# Editing a nanobody against a DUF4385 protein

The target is a DUF4385 domain-containing protein from leotiomyceta.

Target sequence: MAVPPSSKASESKPEMPPLAPRMSYRIGRGEQGVLTFEPYKSALLPLWRFRTPAIARRSADDLWGRFEAYDAAGDFVGMDMARKFIQMGMTRAKRYANHAGGRKYRPGSREELPKSAAHADKAEKEEASRTFRAVWERCRAHEGYQKRKEEFLKEQKEWMKVKKEGEQDDA

Starting nanobody, numbered sequentially along the chain: EVQLVESGGGLVQAGGSLRLSCAASGSIFSNNVMGWYRQAPGKQRVVVASITSSGSTSYSNSVKGRFTISRDNAKNTVYLQMNSLKPEDTAVYYCWLLDTPVGFYWGQGTQVTVSS

Backbone model:
């Protein structure tokens, strides 16, 4: 079954929150900042899902497609945000595979140790994590990603100099 | 709302040519990228070619020299001229538009089948 494009090609030019300047974007460590940097977070978060292996495969493929489209646009911030969502899929699915689910708390009574149903969920979450890991590795090895990262950091450094000079002029 | 409509797919013998078209309608900002990706059954989608609104193009290595992307900005239409077609070019071809950074749109796809 071919991966369909977004099924609602007619959906949207949404009412957008104000855009953060691209030059304020921070690569950071791992997926740091992925849930806060707009408008990329809002554009990409709906694609990010990992509840089942099939859902994770679809999510990873969709995010990879966005990564490649941002590369075509020369938009490093979009590429890195897509990479961060892919990495978060890998790490969150792994955490769920390792953490015994079903911890059951009873408010108003003594805390009871919950039973884990982790065997089947564990295998599915591990598969989901491996799916995202494979795509994450492709992002890191991507020739355009590395080249654009270097270009972005150089441009950001220059932008920060100009911004600092402009702020001093406002006094 | 943005709609993308592809046309031009079909069945062709190896070595033949096809020209795909994709017309975009709706509210689109002037700074955008249009392109094509393709997906064969059971395979990952692969970006084939892209073109910016300023006319800068990019091609995957598997199609360089054989495929040419062009666009008509007045019509918001992108074209893919596919020459010297090979059986491995068989796939559903999807037009896409990135109205960066948030507007991402795909068409319904058009089948290209290259017989040996």

All structures and binding effects described here come from computational prediction, and none was measured in a laboratory.

## 1. Ser54→Thr

Ser54→Thr, in the binder's CDR2, scored level with the parent, which at this point was the starting design. Neither side chain made a steady contact with the target. The pose shifted: the binder's Arg45 lost its salt bridge to target Asp61 and came near the like-charged target Arg58, while binder Trp96 left target Ala72. These changes had no evident net cost, and serine stayed.

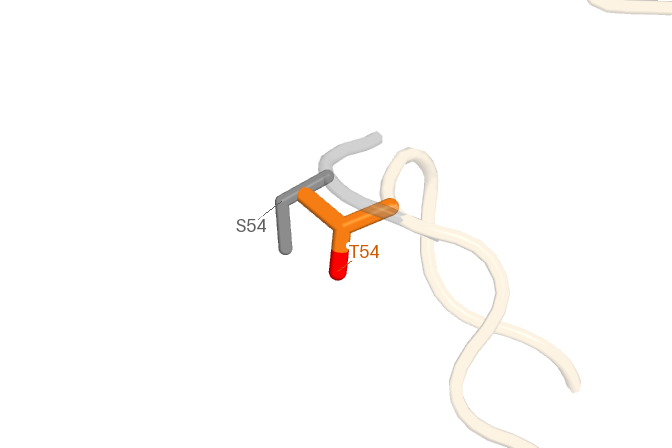
Ser54→Thr, with no target residue near enough to draw; close-ups show the old side chain in gray, the new one in orange and target residues in blue. Only one of the repeated predictions is pictured each time, with dashes for its possible hydrogen bonds; a bond that most other predictions lack is treated as absent in the text.

## 2. Tyr105→Pro

The CDR3 edit Tyr105→Pro was predicted to be very harmful and was dropped. The tyrosine had only grazed the target's Ala9 and Lys13, yet the variant could not be placed with confidence. Proline restricts the backbone and lacks an amide hydrogen, so it may have distorted the loop next to binder Phe104, which rested on target Arg66 and Ala69.

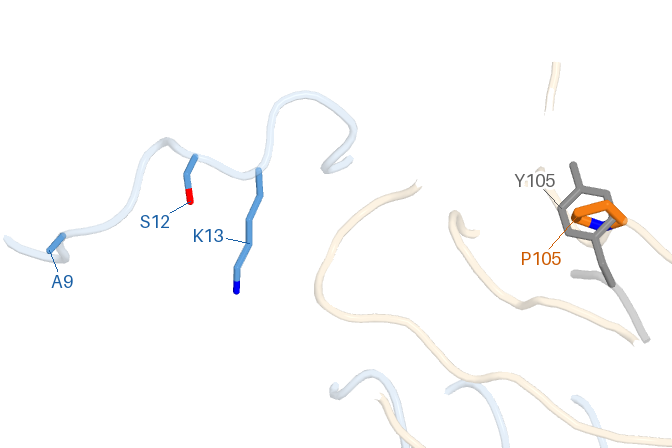
Tyr105→Pro with target Ala9, Ser12 and Lys13.

## 3. Pro101→Leu

With Pro101→Leu in CDR3, the variant scored far below the parent. The proline had packed against the target's Pro39 and Tyr40, and its backbone formed a hydrogen bond to target Tyr70. Leucine yielded no reliable pose. Although also hydrophobic, it lacks the compact, rigid ring that probably held the loop in shape for these contacts. Proline was retained.

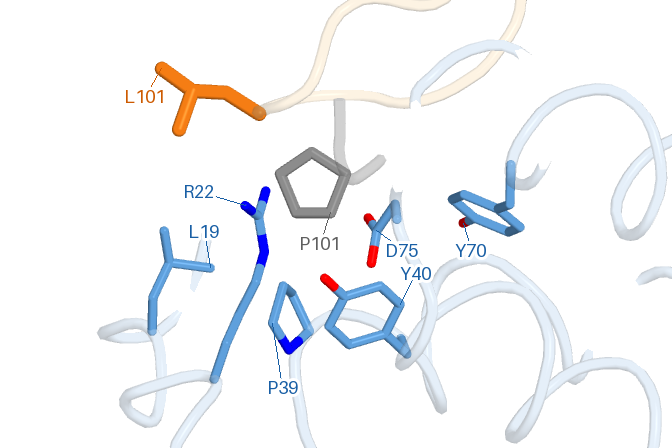
Pro101→Leu laid onto the parent's pose, with target Pro39, Tyr40, Tyr70 and Asp75.

## 4. Ser50→Lys

Ser50→Lys, in CDR2, was predicted to diminish binding sharply. The small serine had just brushed the target's Ala72, and with lysine no dependable complex emerged. A long, charged side chain may be hard to accommodate against an alanine, which offers its charge no partner. The edit was discarded.

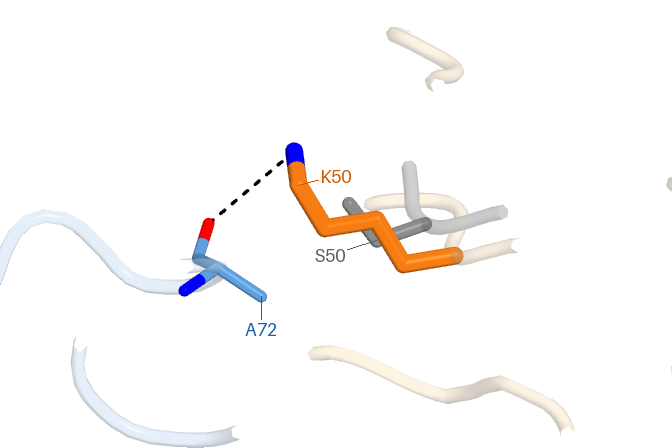
Ser50→Lys beside target Ala72.

## 5. Ser27→Thr

In CDR1, Ser27→Thr was predicted to be harmless but no help. Serine had made glancing contact with the target's Lys13, while threonine, in a shifted pose, had no consistent partner. That faint contact apparently mattered little, and the parent was unchanged.

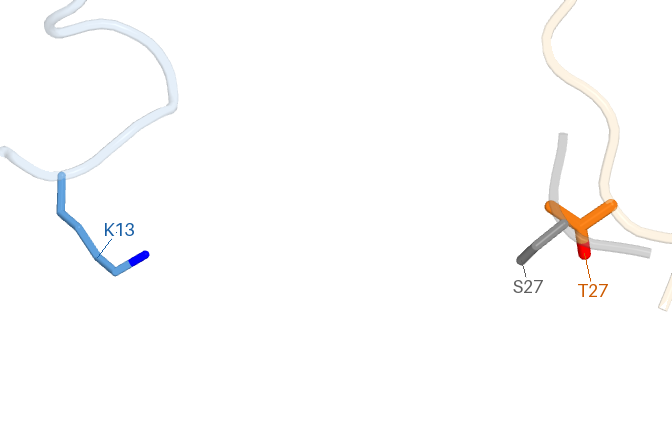
Ser27→Thr near target Lys13.

## 6. Thr100→Asn

The CDR3 variant Thr100→Asn scored above the parent and replaced it. Threonine had hydrogen-bonded to Asp75, in a loop of the target. Asparagine kept the bond and also packed against that residue. Its amide reaches farther than threonine's hydroxyl and is a good donor for a carboxylate, which may explain the gain. The improvement came even though binder Trp96 lost contact with target Ala72, and binder Pro101 with target Pro39.

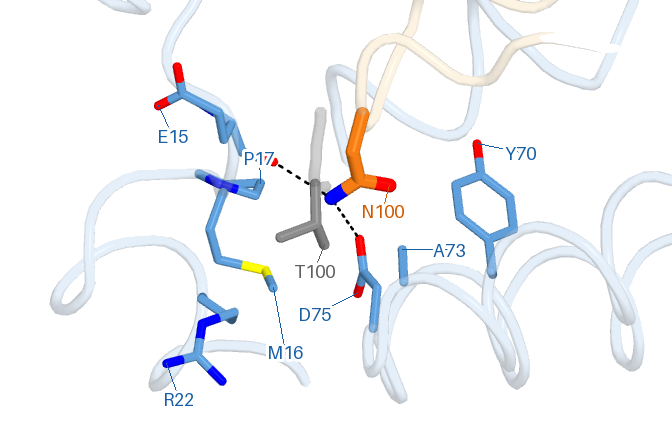
Thr100→Asn with target Met16, Arg22, Tyr70, Ala73 and Asp75.

## 7. Gly26→Phe

Gly26→Phe, in CDR1, made no real difference to predicted binding. The pose moved, but neither glycine nor phenylalanine engaged the target consistently. An aromatic ring presumably needs a surface to lie against before it can contribute, and this one found none. The edit was not kept.

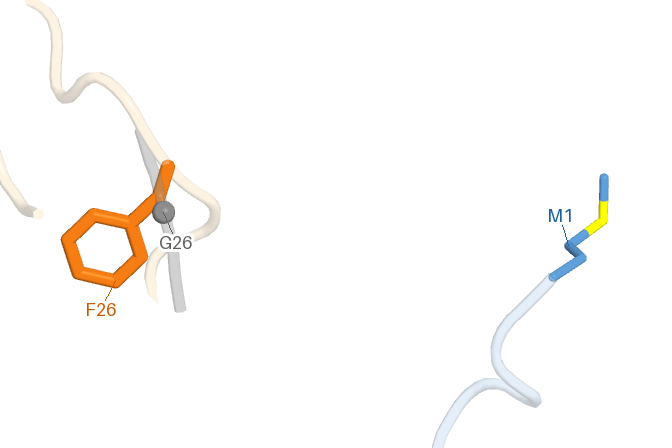
Gly26→Phe near target Met1.

## 8. Ser50→Gln

Ser50→Gln scored far below the parent and was rejected. Glutamine turned this CDR2 position's light touch on target Ala72 into real packing, and in the altered pose the binder's framework Gln44 met target Asp61. The added contacts do not account for the loss. Since lysine also fared badly, one plausible reading is that a long side chain here keeps the binder from sitting well on the helix, whether or not it is charged.

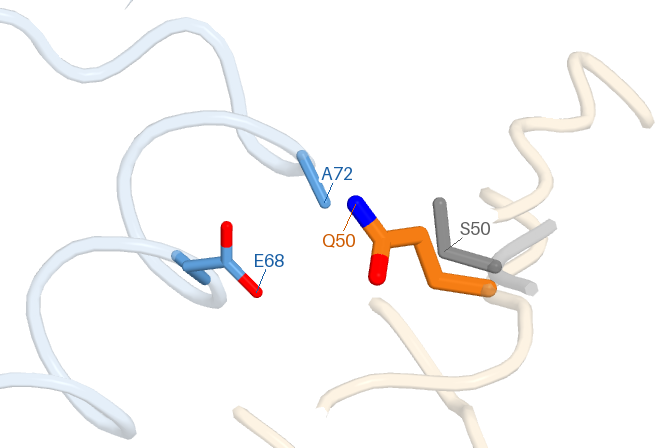
Ser50→Gln with target Glu68 and Ala72.

## 9. Leu98→Ile

Predicted binding fell steeply with Leu98→Ile in CDR3. Leucine had lain against the target's Ala69 and Tyr70, whereas the isoleucine variant had no trustworthy pose. The two residues are isomers, but isoleucine branches closer to the backbone. This suggests that the site depends on shape as well as hydrophobicity, and leucine stayed.

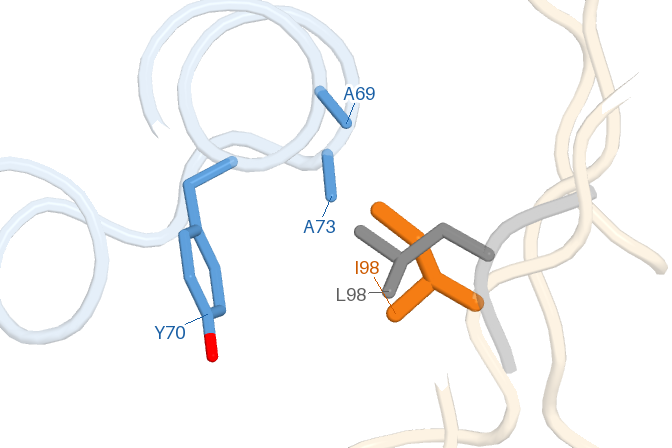
Leu98→Ile with target Ala69, Tyr70 and Ala73.

## 10. Phe29→Tyr

The CDR1 edit Phe29→Tyr scored about the same as the parent. Phenylalanine had only skimmed target Lys13, while tyrosine settled against the target's Ser12, Lys13 and Pro14. The pose also changed, and binder Arg45 stopped packing against target Asp61. The gain and loss may have cancelled, or contact with the target's N-terminal stretch may be worth little. The edit was not carried forward.

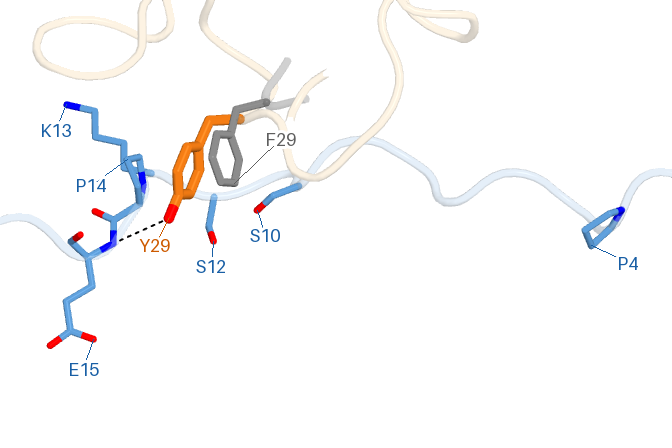
Phe29→Tyr with target Ser12, Lys13, Pro14 and Glu15.

## 11. Val33→Phe

Val33→Phe, also in CDR1, was predicted to be severely harmful. Valine had fitted against the target's Ala72 and Ala73, and the variant could not be positioned reliably. Alanines let a binder come close to the helix backbone, so there was probably too little room for an aromatic ring. Valine remained.

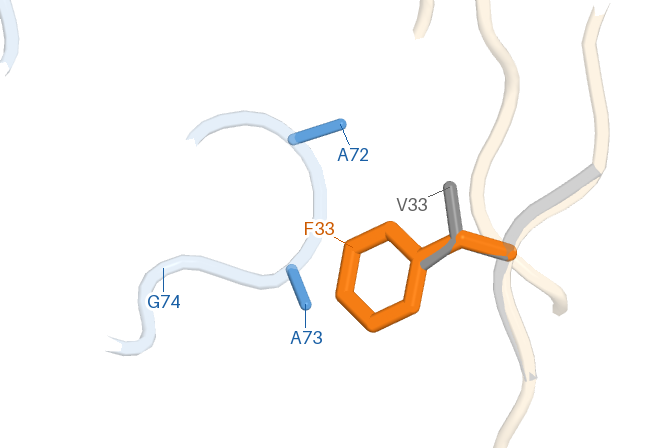
Val33→Phe laid onto the parent's pose, with target Ala72, Ala73 and Gly74.

## 12. Ser58→Gln

Ser58→Gln, in CDR2, was predicted to boost binding, and this variant became the parent, carrying Asn100 with it. Serine had made no lasting contact with the target. In a shifted pose, the longer glutamine lightly touched the target's Asp71, Ala72 and Arg148. A neutral amide is a reasonable match for a rim bearing both kinds of charge, but contacts this faint explain the gain only in part.

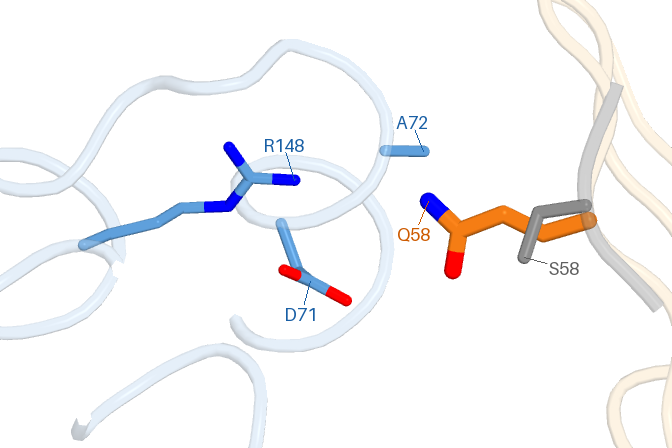
Ser58→Gln with target Asp71, Ala72 and Arg148.

## 13. Thr52→Trp

Thr52→Trp put the variant far below the parent, so it was set aside. This CDR2 threonine had sat at the edge of target Ala72, while tryptophan packed against target Ala73. As the pose adjusted, binder Trp96 regained contact with Ala72 and binder Val33 lost it. The bulky indole may have disrupted the close fit over these alanines.

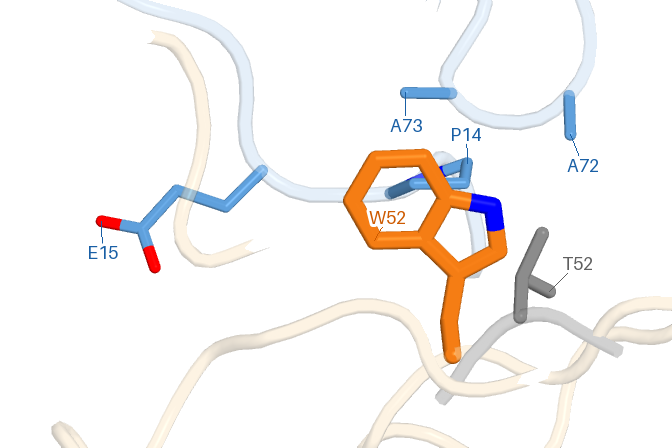
Thr52→Trp with target Pro14, Glu15, Ala72 and Ala73.

## 14. Pro101→Leu

Tried on the parent carrying Gln58 and Asn100, Pro101→Leu was again predicted to diminish binding greatly. Here the binder's proline packed against target Tyr40 and still made its backbone hydrogen bond to target Tyr70. Leucine once more gave no credible pose and was dropped. The same result in both backgrounds supports the idea that the ring shapes this part of CDR3.

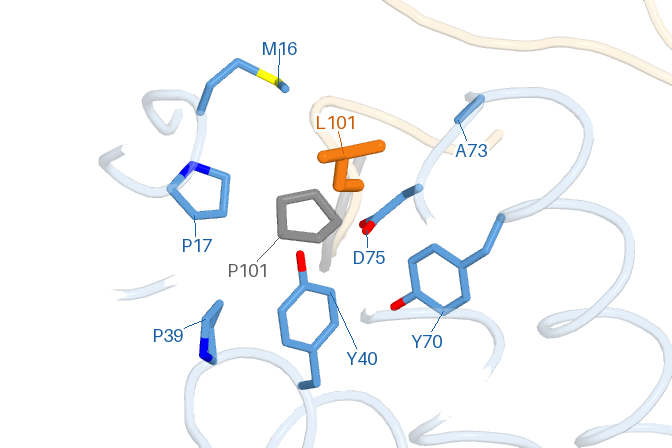
Pro101→Leu with target Pro39, Tyr40, Tyr70 and Asp75.

## 15. Ser27→Asp

Ser27→Asp was predicted to be neutral and was not adopted. Neither residue at this CDR1 position held a contact with the target. Aspartate could in principle pair with the nearby target Lys13, but no stable salt bridge appeared.

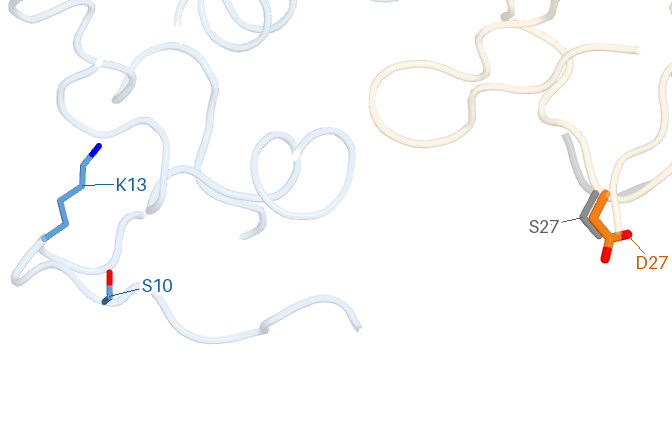
Ser27→Asp near target Ser10 and Lys13.

## 16. Phe104→Val

In CDR3, Phe104→Val scored far below the parent. The phenylalanine ring had spanned the target's Arg66 and Ala69, which lie about a turn apart on a helix. Valine kept the contact with Arg66 but lost Ala69, and the pose shifted. The smaller side chain likely covered too little of the helix, so phenylalanine stayed.

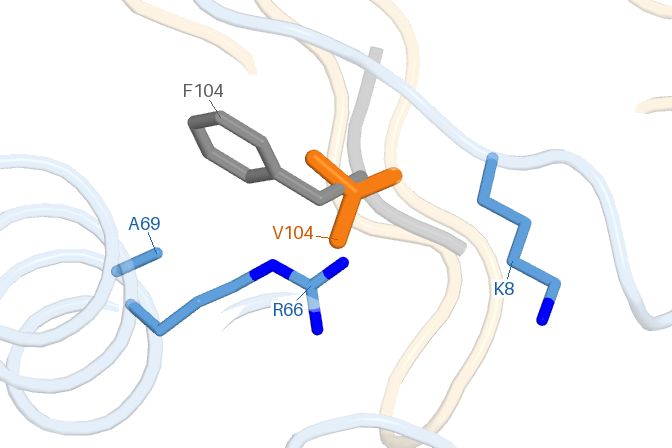
Phe104→Val with target Lys8, Arg66 and Ala69.

## 17. Asn100→Thr

Asn100→Thr, which restored the original CDR3 residue, was predicted to diminish binding. The hydrogen bond and packing with target Asp75 both disappeared, and in the shifted pose threonine merely brushed the target's Pro14, Met16 and Ala73. Threonine had bonded to Asp75 in the starting design, so it appears to be a less dependable partner than asparagine. Asn100 was kept, having come out ahead both with and without Gln58.

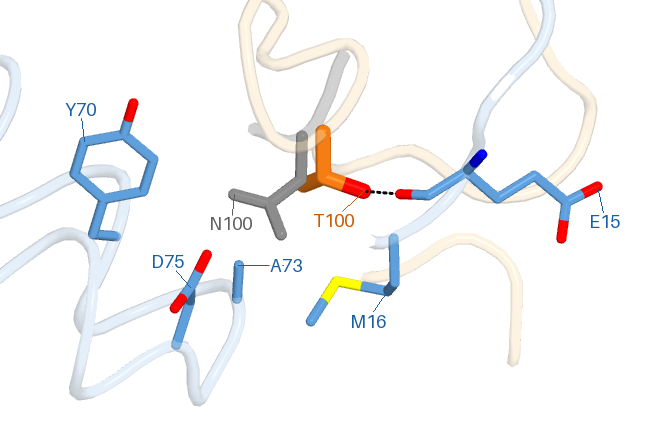
Asn100→Thr with target Met16, Tyr70, Ala73 and Asp75.

## 18. Ser27→Asn

Ser27→Asn left predicted binding essentially unchanged. Like serine, asparagine found no steady partner on the target, although a change in pose brought binder Asn31 against target Pro14. Threonine, aspartate and asparagine had all proved neutral here, suggesting that this CDR1 position lies outside the working interface. The parent stood.

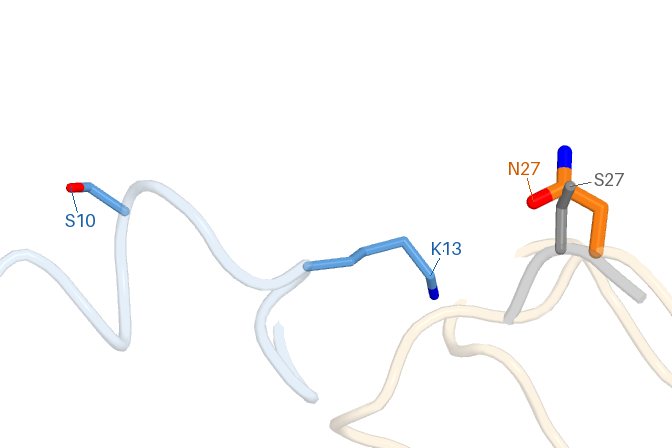
Ser27→Asn near target Ser10 and Lys13.

## The best design

The best design carried Ser58→Gln + Thr100→Asn and scored far above the starting nanobody. Its predicted interface was of moderate confidence.

Final sequence: EVQLVESGGGLVQAGGSLRLSCAASGSIFSNNVMGWYRQAPGKQRVVVASITSSGSTQYSNSVKGRFTISRDNAKNTVYLQMNSLKPEDTAVYYCWLLDNPVGFYWGQGTQVTVSS

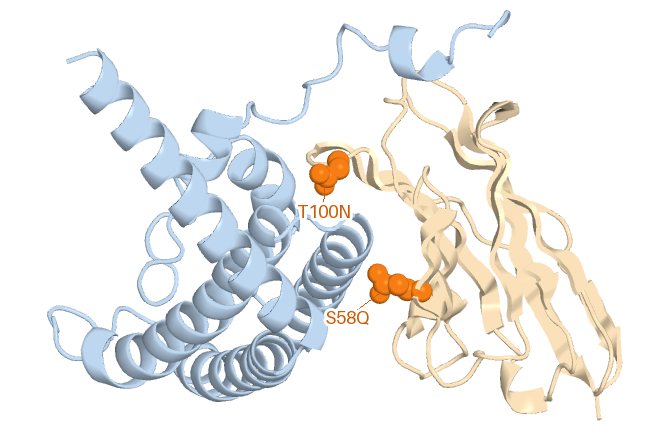
The final complex, with the target in pale blue, the binder in pale orange and the side chains that differ from the start as orange spheres.

## What this target wants

The predictions favor a close hydrophobic fit along the target's helical stretch from Arg66 to Ala73. On the binder, that means a broad aromatic ring at 104 over Arg66 and Ala69, leucine's shape at 98 against Ala69 and Tyr70, and a compact valine at 33 over Ala72 and Ala73. Proline is favored at binder position 101, where it meets target Tyr40 and bonds through its backbone to Tyr70.

At the edges, the predictions favor neutral amides: binder Asn100 to hydrogen-bond with target Asp75, and binder Gln58 to reach toward target Asp71 and Arg148.

The modelled interface also included binder Arg45 in salt bridges with target Asp61 and Asp62, binder Val47 against target Glu68, binder Trp96 against target Ala69, and binder Val102 against target Pro39 and Ala43. These positions were never edited, so their preferences remain unknown.

The predictions argue against long or bulky side chains at binder positions 33, 50 and 52, all of which face the target's Ala72 or Ala73. They also disfavor isoleucine at 98, leucine at 101, valine at 104 and proline at 105. The edits tried at 26, 27, 29 and 54 were tolerated but brought no predicted gain, even when they added contact with the target's N-terminal stretch.